Interviewer: How does an antibody grip a surface that mixes exposed hydrophobic side chains with arginines and glutamates? That is the problem posed by this largely helical site on a helix-turn-helix domain protein from Tautonia.

The target is MNRDVDAYRRVDADCSMPGEAMGSTPIGRVTWRLADIAEALGVSRRALERERSAGRLPKPDLTIGRMPLWRPETIRGWIERGGRP

The starting Fv is VH: EVQLQESGPSLVKPSQTLSLTCSVTGDSISILNLSWIRKFPGNKLEYMGYIIIELGIFYHPSLKSRISITRDTSKNQYYLQLNSVTTEDTATYYCASNQKDVWGAGTTVTVSS VL: DIVLTQSPATLSVTPGDSVSLSCRASQSIDKDLHWYQQKSHESPRLLIKYASELMSGIPSRFSGSGSGTDFTLSINSVETEDFGMYFCQQTESLLMTFGGGTKLEIK

Modelled complex:
């Protein structure tokens, strides 16, 4: 788990993607910060910020203070659409 | 040390399906983002697509209708399937992990009658 | 698509020469540009990340510069082991693309 503090929600769940039969059970993140998404994609955070300000990233699912957050399924849909909102 | 090795046929006929395997040792693919990349004659490189852990799979838009990237974590293997190949699909195919900065040795596939 | 144009296509040099390889992007990619080397019968090797960050184990004769659309890979005093193909790659977008490559060959 990649958070120092889990102020919103932490879910320790046994969840498997199709085709994942063995090994570790992933612990799914309920919401993702922009930096977390960038790290997962292997792009710089600044590149992803440019995608967002250009309107190519989906709108955040929620915002806490000034911190936008996305559900993983929102980002999955975006990737499946080839990076279109 | 993470190591990647591609395997599959070296010759495929037009209109058939190209199927390749990437075998991974030294780490579990359940935590690795893995990519398929190809190099055409003339040295052009192309990202075909990649698995992003927890977030799904990105496919190159020009290939999306005929490409499939899958994996089997129990075998620690990652797969590429490319349907309806033409001679334009002749290339050396690599699997790679950007997280580990490692590429497989590549496997050359010729699409020819 | 972000197109990366590398020039020259082929660069013929004598060992000891210093050279510069160019990569130009069709739109600004900030510093999200990376350089790979591929020698004959080998897989690509990452040399430089983010335009100028030299990877561990890469000789200091390699350096990179640039930002926005114009990028340069420099090799100070080329050695015989440096001959091969050089590719730039961008990670500004989900559709990551490579340049067409520069072949560095012995004169």
């Amino acid at each position: 788990m990649n958070r120092d503090v889990d102020a919103y929600r932490r879910v320790d769940a046994d969840c498997s993607m199709p085709g994942e039969a063995m090994g570790s059970t992933p612990i799914g993140r309920v919401t993702w910060r922009l930096a977390d998404i960038a790290e997962a994609l292997g792009v710089s955070r600044r590149a992803l910020e440019r995608e967002r300000s250009a309107g190519r990233l989906p709108k955040p699912d929620l915002t806490i203070g000034r911190m936008p957050l996305w559900r993983p399924e929102t980002i999955r849909g975006w990737i499946e659409r080839g990076g279109r909102p | 040390e993470v190591q990647l090795q591609e395997s599959g046929p070296s010759l495929v006929k037009p209109s058939q399906t190209l199927s390749l395997t990437c075998s991974v040792t030294g780490d579990s693919i359940s935590i690795l983002n893995l990519s398929w990349i190809r190099k055409f004659p003339g040295n052009k490189l192309e990202y075909m697509g990649y698995i992003i852990i927890e977030l799904g799979i990105f496919y190159h838009p020009s290939l999306k209708s005929r490409i499939s990237i899958t994996r089997d974590t129990s075998k620690n293997q990652y797969y590429l399937q490319l349907n309806s190949v033409t001679t334009e699909d002749t290339a050396t195919y690599y699997c790679a992990s950007n997280q580990k900065d490692v590429w497989g040795a590549g496997t050359t596939v010729t699409v020819s009658s | 698509d972000i197109v990366l144009t590398q020039s020259p296509a082929t660069l013929s040099v004598t060992p000891g020469d210093s050279v510069s390889l160019s990569c130009r992007a069709s739109q600004s990619i900030d510093k999200d540009l990376h350089w790979y080397q591929q020698k004959s019968h080998e897989s690509p090797r990452l040399l430089i990340k983010y335009a100028s960050e030299l990877m561990s184990g890469i000789p200091s004769r390699f350096s990179g510069s640039g930002s926005g659309t114009d990028f340069t890979l420099s090799i100070n005093s080329v050695e015989t082991e440096d001959f091969g193909m050089y590719f730039c790659q961008q990670t500004e977008s989900l559709l990551m693309t490579f340049g067409g490559g520069t072949k560095l060959e012995i004169k």

Designer: It has to cover the greasy parts while finding partners for the charges. All structures and outcomes here come from computation, not experiment. Numbering is sequential along each chain; binder residues carry VH or VL, and the rest are the target's.

Interviewer: The first round is VH F58Y, in CDR-H2, where phenylalanine rests against G82. By your best estimate, does it strengthen, weaken or preserve binding?

Designer: Strengthens, by this estimate, making it the current lead. The pose shifts, and tyrosine reaches I79 as well as G82, probably covering more hydrophobic surface.

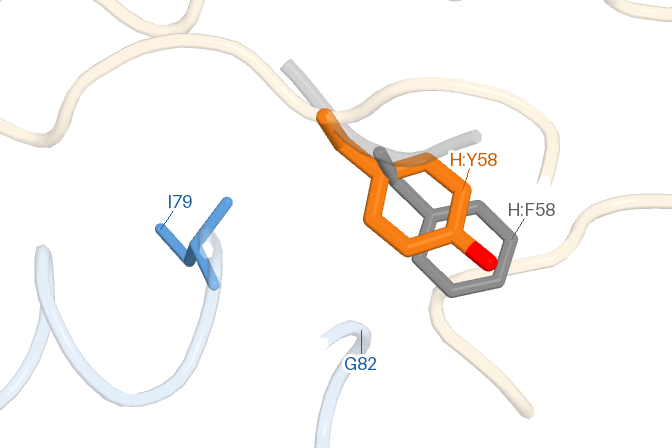
VH F58Y beside target I79 and G82, with the old side chain gray, the new one orange and target residues blue. Throughout, dashed lines are the polar contacts of just the one model drawn; the text counts only contacts that most of the models share.

Interviewer: Next is VH Y58V + VL I29L + VL D30H + VL L94E. Besides the tyrosine's contacts, VL I29 grazes R50, VL D30 pairs with R46 and R50, and VL L94 lies against L41 and W78. Does the variant hold on as well?

Designer: No, far less well in the prediction, with no reliable pose. Losing salt bridges, shrinking the ring or putting charge on a hydrophobic patch could each be responsible.

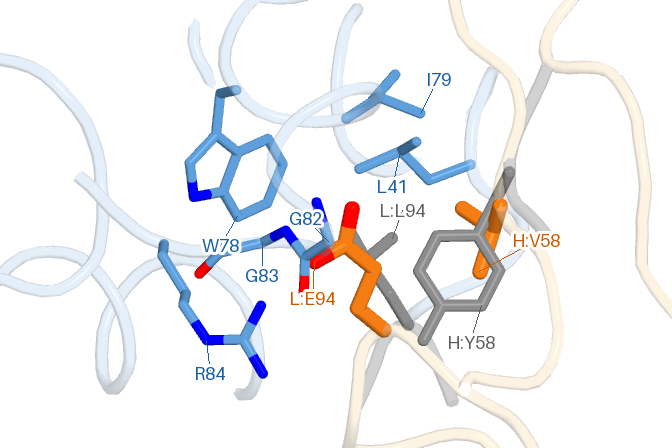
VL L94E and VH Y58V laid onto the earlier pose, near target L41, W78, I79 and G82.

Interviewer: VL T91M replaces a CDR-L3 threonine that skims G42, V43 and A47. Is predicted binding lower or higher?

Designer: Lower. Methionine settles against V43 and the pose moves, easing VL E92 away from the like-charged E51. Both sound helpful, so the contacts don't explain the loss.

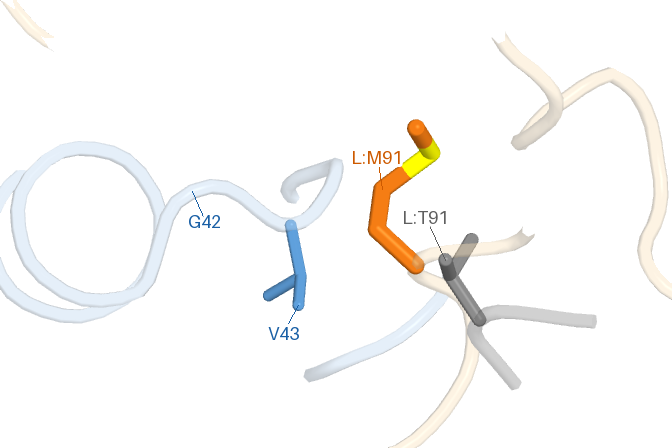
VL T91M beside target G42 and V43.

Interviewer: VL D32, in CDR-L1, hydrogen-bonds to S44 and forms a salt bridge with R50. What happens to affinity with VL D32Q?

Designer: Predicted affinity falls sharply, and no dependable pose emerges. Glutamine is longer and neutral, so this spot probably needs a short acid that serves both partners.

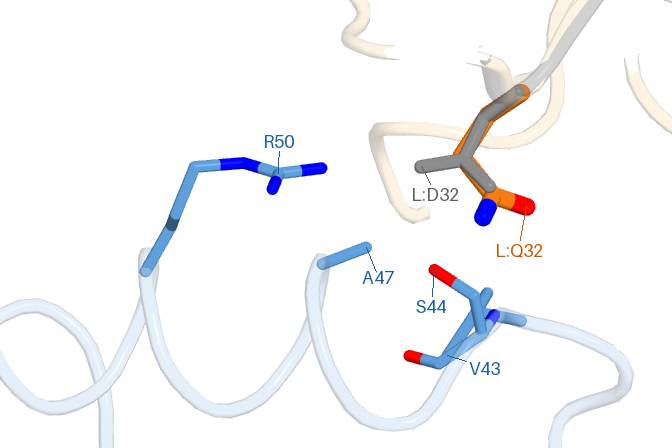
VL D32Q laid onto the earlier pose, near target S44 and R50.

Interviewer: Now VH L32R + VH E54G + VH Q99N + VL T91S. VH L32 and VH Q99 have no steady contact, VH E54 leans on W32 with a backbone hydrogen bond to R76, and VL T91 skims G42, V43 and A47. Your estimate?

Designer: Binding strengthens, by this estimate, and all four enter the current lead. VH R32 pairs with E39 and touches A40, while VH G54 and VL S91 make only light contact and VH N99 none. In the shifted pose, VH L55 bonds to R76 through its backbone and VL Y50 meets S44. The new salt bridge may help, but no mutation is isolated.

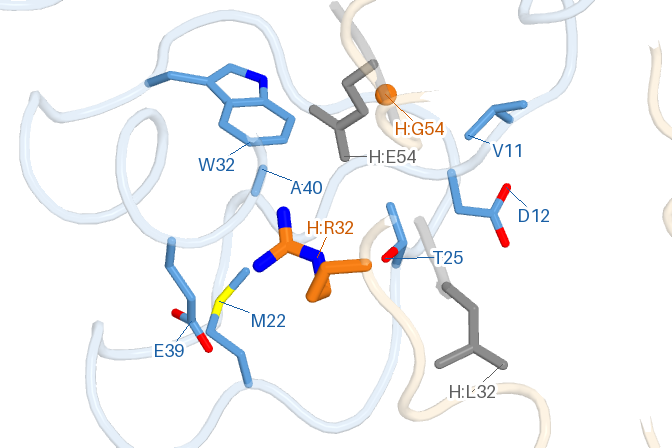
VH E54G and VH L32R near target W32, E39 and A40, with the old binder laid onto the new pose.

Interviewer: In VH I57T + VL K31D, the old residues just brush I79 and R46, respectively. Does the variant hold on as well?

Designer: No, it is predicted to hold far less well. Threonine still brushes I79, aspartate pairs with R46, and the shifted pose adds contacts, including a hydrogen bond from VL Y50 to the S44 backbone. Those gains leave the drop unexplained.

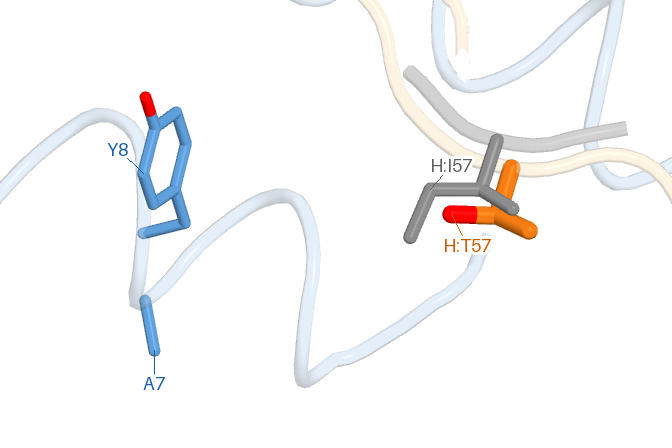
VH I57T with target A7 and Y8.

Interviewer: VH I53, in CDR-H2, hardly reaches W32. Is binding lower or higher after VH I53K?

Designer: Lower, in the model. Lysine keeps that faint contact while the pose shifts, so there is no obvious cause.

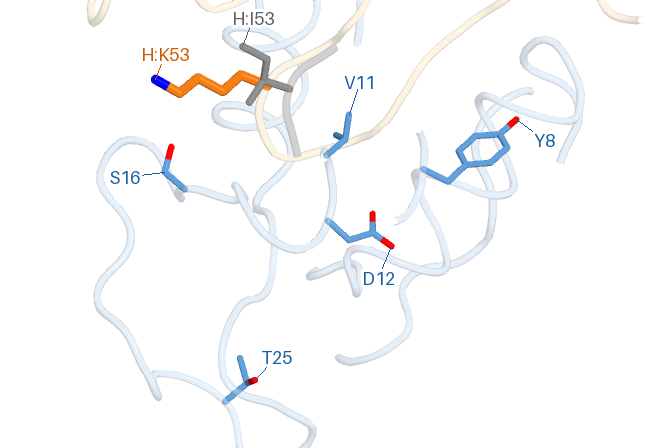
VH I53K with target Y8, V11 and D12.

Interviewer: VL Y50, in CDR-L2, sits against S44. What does VL Y50F do to affinity?

Designer: Computed affinity falls steeply, although phenylalanine contacts both V43 and S44. Only the hydroxyl is gone, so perhaps this polar spot suits it, though no specific hydrogen bond is lost.

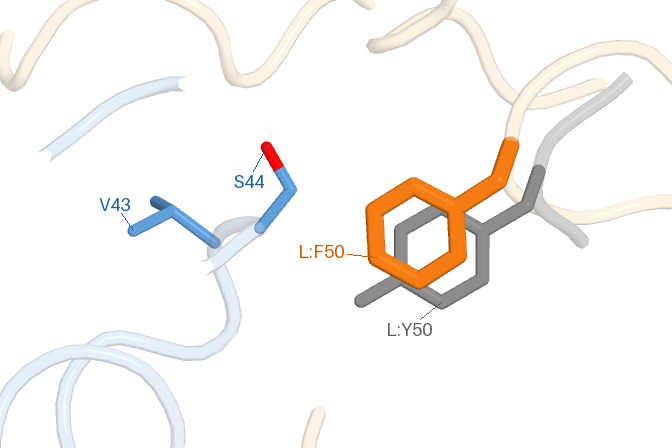
VL Y50F beside target V43 and S44.

Interviewer: VL L94, in CDR-L3, now nestles against L41, W78 and I79. Does VL L94R strengthen, weaken or preserve binding?

Designer: Weakens it greatly, by this estimate, leaving no credible pose. This hydrophobic patch probably resists burying a charge, which also fits the earlier variant with glutamate here.

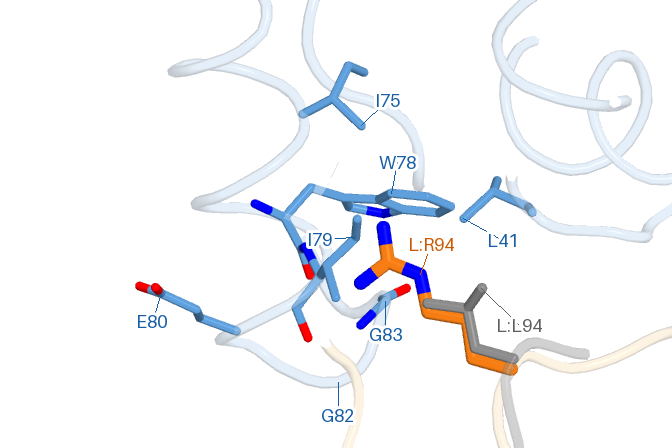
VL L94R laid onto the earlier pose, near target L41, W78 and I79.

Interviewer: VH I53A returns to the isoleucine at the edge of W32. Does this variant hold on as well?

Designer: No, much less well, as modelled. The faint contact persists and the pose moves. Isoleucine may help shape the loop, something its target contacts wouldn't reveal.

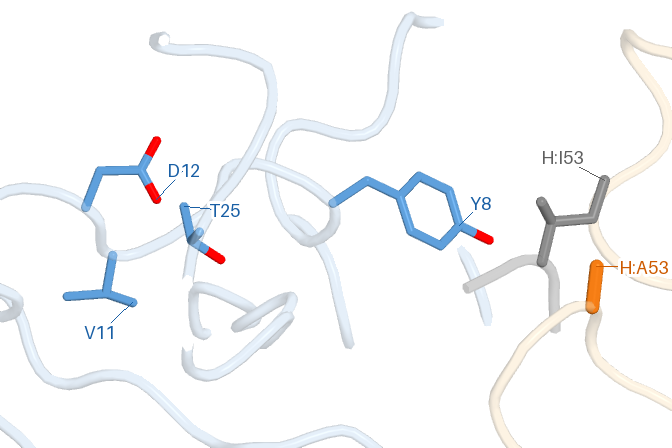
VH I53A with target Y8, V11, D12 and T25.

Interviewer: Take VH R32W + VH L55E + VL D32R + VL Y50M. VH R32 pairs with E39, VH L55 lies among W32, I37, P72 and I75, VL D32 holds S44 and R50, and VL Y50 touches S44. Lower or higher?

Designer: Predicted binding is far lower, without a trustworthy pose. An acid among hydrophobic residues and an arginine facing R50 both look costly, but the four effects can't be separated.

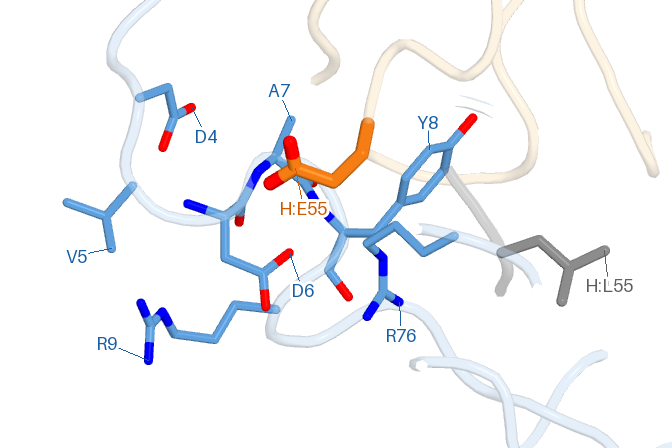
VH L55E laid onto the earlier pose, near target Y8, R9 and R76.

Interviewer: What happens to affinity with VH I57T + VL E53T? The isoleucine grazes I79, and the CDR-L2 glutamate has no steady partner.

Designer: Predicted affinity rises, and both join the current lead. The pose adjusts, VH T57 grazes I79 and E80, and VL T53 stays out of contact. That reveals little about the cause, or which mutation matters.

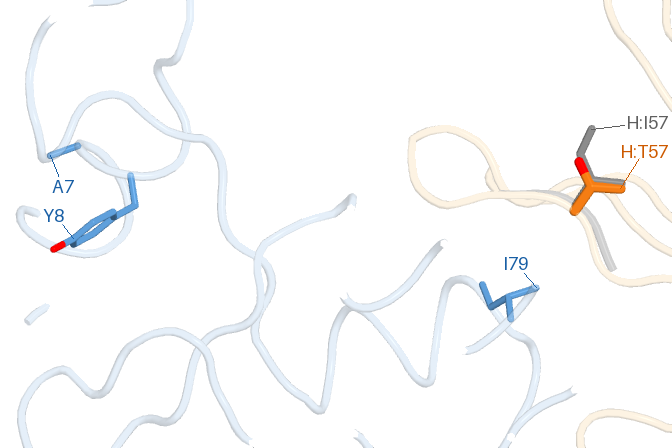
VH I57T with target A7, Y8 and I79.

Interviewer: VH R32F + VL D32G replaces the partner of E39 and the partner of S44 and R50. What is your estimate?

Designer: Binding weakens greatly, by this estimate, and the pose becomes uncertain. Neither replacement can form a salt bridge, and every variant lacking VL D32 has fared similarly.

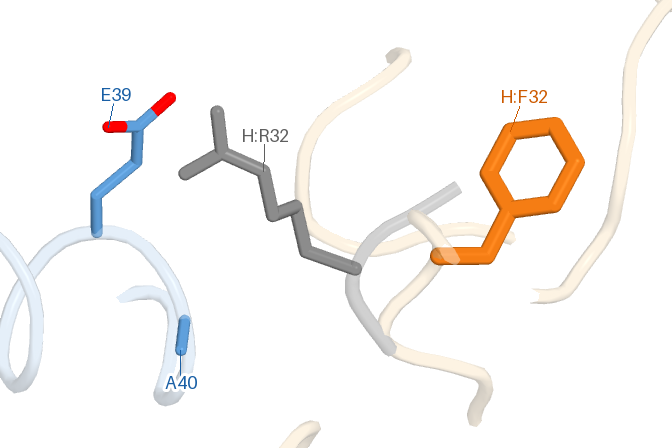
VH R32F laid onto the earlier pose, near target E39 and A40.

Interviewer: VL K31, in CDR-L1, now has no steady contact. Does VL K31D alone hold on as well?

Designer: No, the prediction is far worse. Aspartate pairs with R46, but the pose shifts and VL D30 loses its own bridge to that arginine. The adjacent acids may compete, and this mutation probably also accounts for the drop when it accompanied VH I57T.

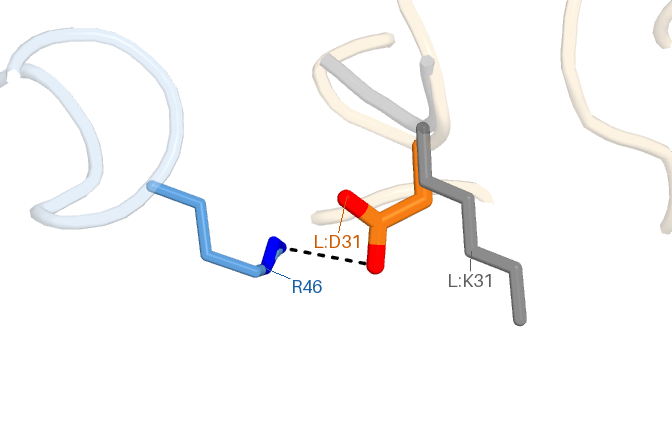
VL K31D beside target R46.

Interviewer: In VH G54F + VH N98F, the glycine lightly meets W32, P72 and R76, and the CDR-H3 asparagine skims L41 and G42. Lower or higher?

Designer: Much lower, as computed, with no convincing pose. Either ring might crowd the interface, or the loop may need glycine's flexibility.

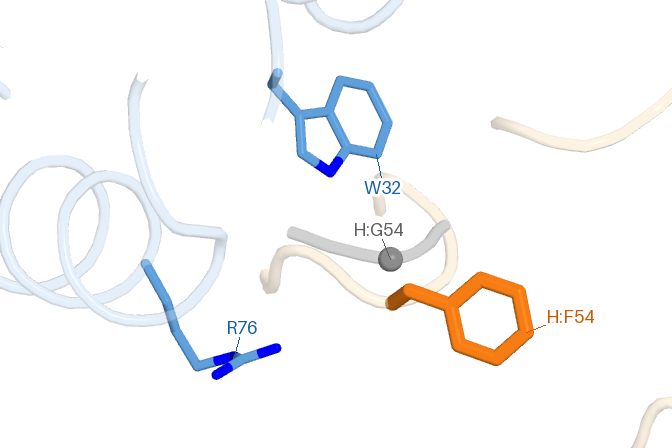
VH G54F laid onto the earlier pose, near target W32 and R76.

Interviewer: VH K100, in CDR-H3, makes no lasting contact. What happens to affinity with VH K100G?

Designer: Modelled affinity rises, and this becomes the current lead. Glycine makes no lasting contact either, but the pose shifts. Any benefit is presumably indirect, through loop freedom or less positive charge.

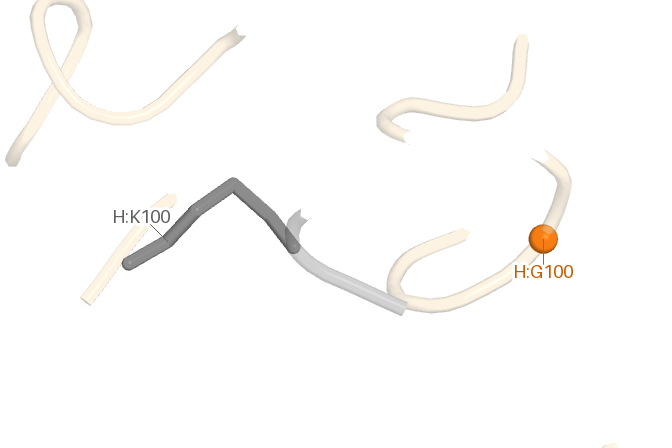
VH K100G with the old binder laid onto the new pose and no target residue close enough to draw.

Interviewer: And VH I53F, where isoleucine still only brushes W32? Does it strengthen, weaken or preserve binding?

Designer: Weakens it greatly, by this estimate. Phenylalanine also just brushes W32, while the shifted pose lets the VH G54 backbone bond to R76 and VL M96 meet G42. The contacts don't explain it, but with smaller, charged and aromatic replacements all losing, isoleucine's shape may matter.

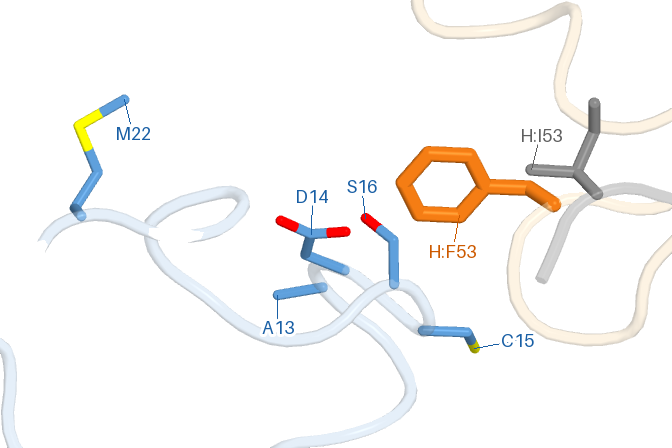
VH I53F with target A13, D14, C15, S16 and M22.

Interviewer: Which design comes out best overall?

Designer: The current lead, carrying VH L32R + VH E54G + VH I57T + VH F58Y + VH Q99N + VH K100G + VL E53T + VL T91S. It is predicted to bind far better than the start, with a confidently modelled interface.

Its sequence is VH: EVQLQESGPSLVKPSQTLSLTCSVTGDSISIRNLSWIRKFPGNKLEYMGYIIIGLGTYYHPSLKSRISITRDTSKNQYYLQLNSVTTEDTATYYCASNNGDVWGAGTTVTVSS VL: DIVLTQSPATLSVTPGDSVSLSCRASQSIDKDLHWYQQKSHESPRLLIKYASTLMSGIPSRFSGSGSGTDFTLSINSVETEDFGMYFCQQSESLLMTFGGGTKLEIK

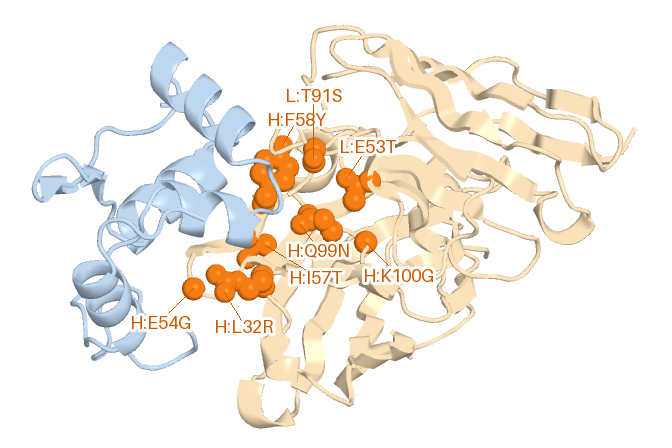
The final complex, with the target pale blue, the binder pale orange and side chains that differ from the start as orange spheres.

Interviewer: So what does this target want from a binder?

Designer: The predictions favor hydrophobic side chains on its greasy patches: VL L94 on L41 and W78, VH L55 on W32, P72 and I75, VH I52 on A40 and L41, and tyrosine at VH 58 over I79 and G82. They favor acids facing its arginines, with VL D32 serving S44 and R50, VL D30 bridging R46 and R50, and VL E92 also pairing with R50. VH N33 and VH K64 hydrogen-bond to the backbone at A40 and E80, though neither is varied. The bridge from VH R32 to E39 is not evident in the final model, so its importance is uncertain.

They also favor keeping VH I53 and VL Y50, despite their modest contacts. They argue against charge at VL 94, losing the acid at VL 32, adding another at VL 31, and methionine's bulk at VL 91. An extra contact alone is no promise of better predicted binding.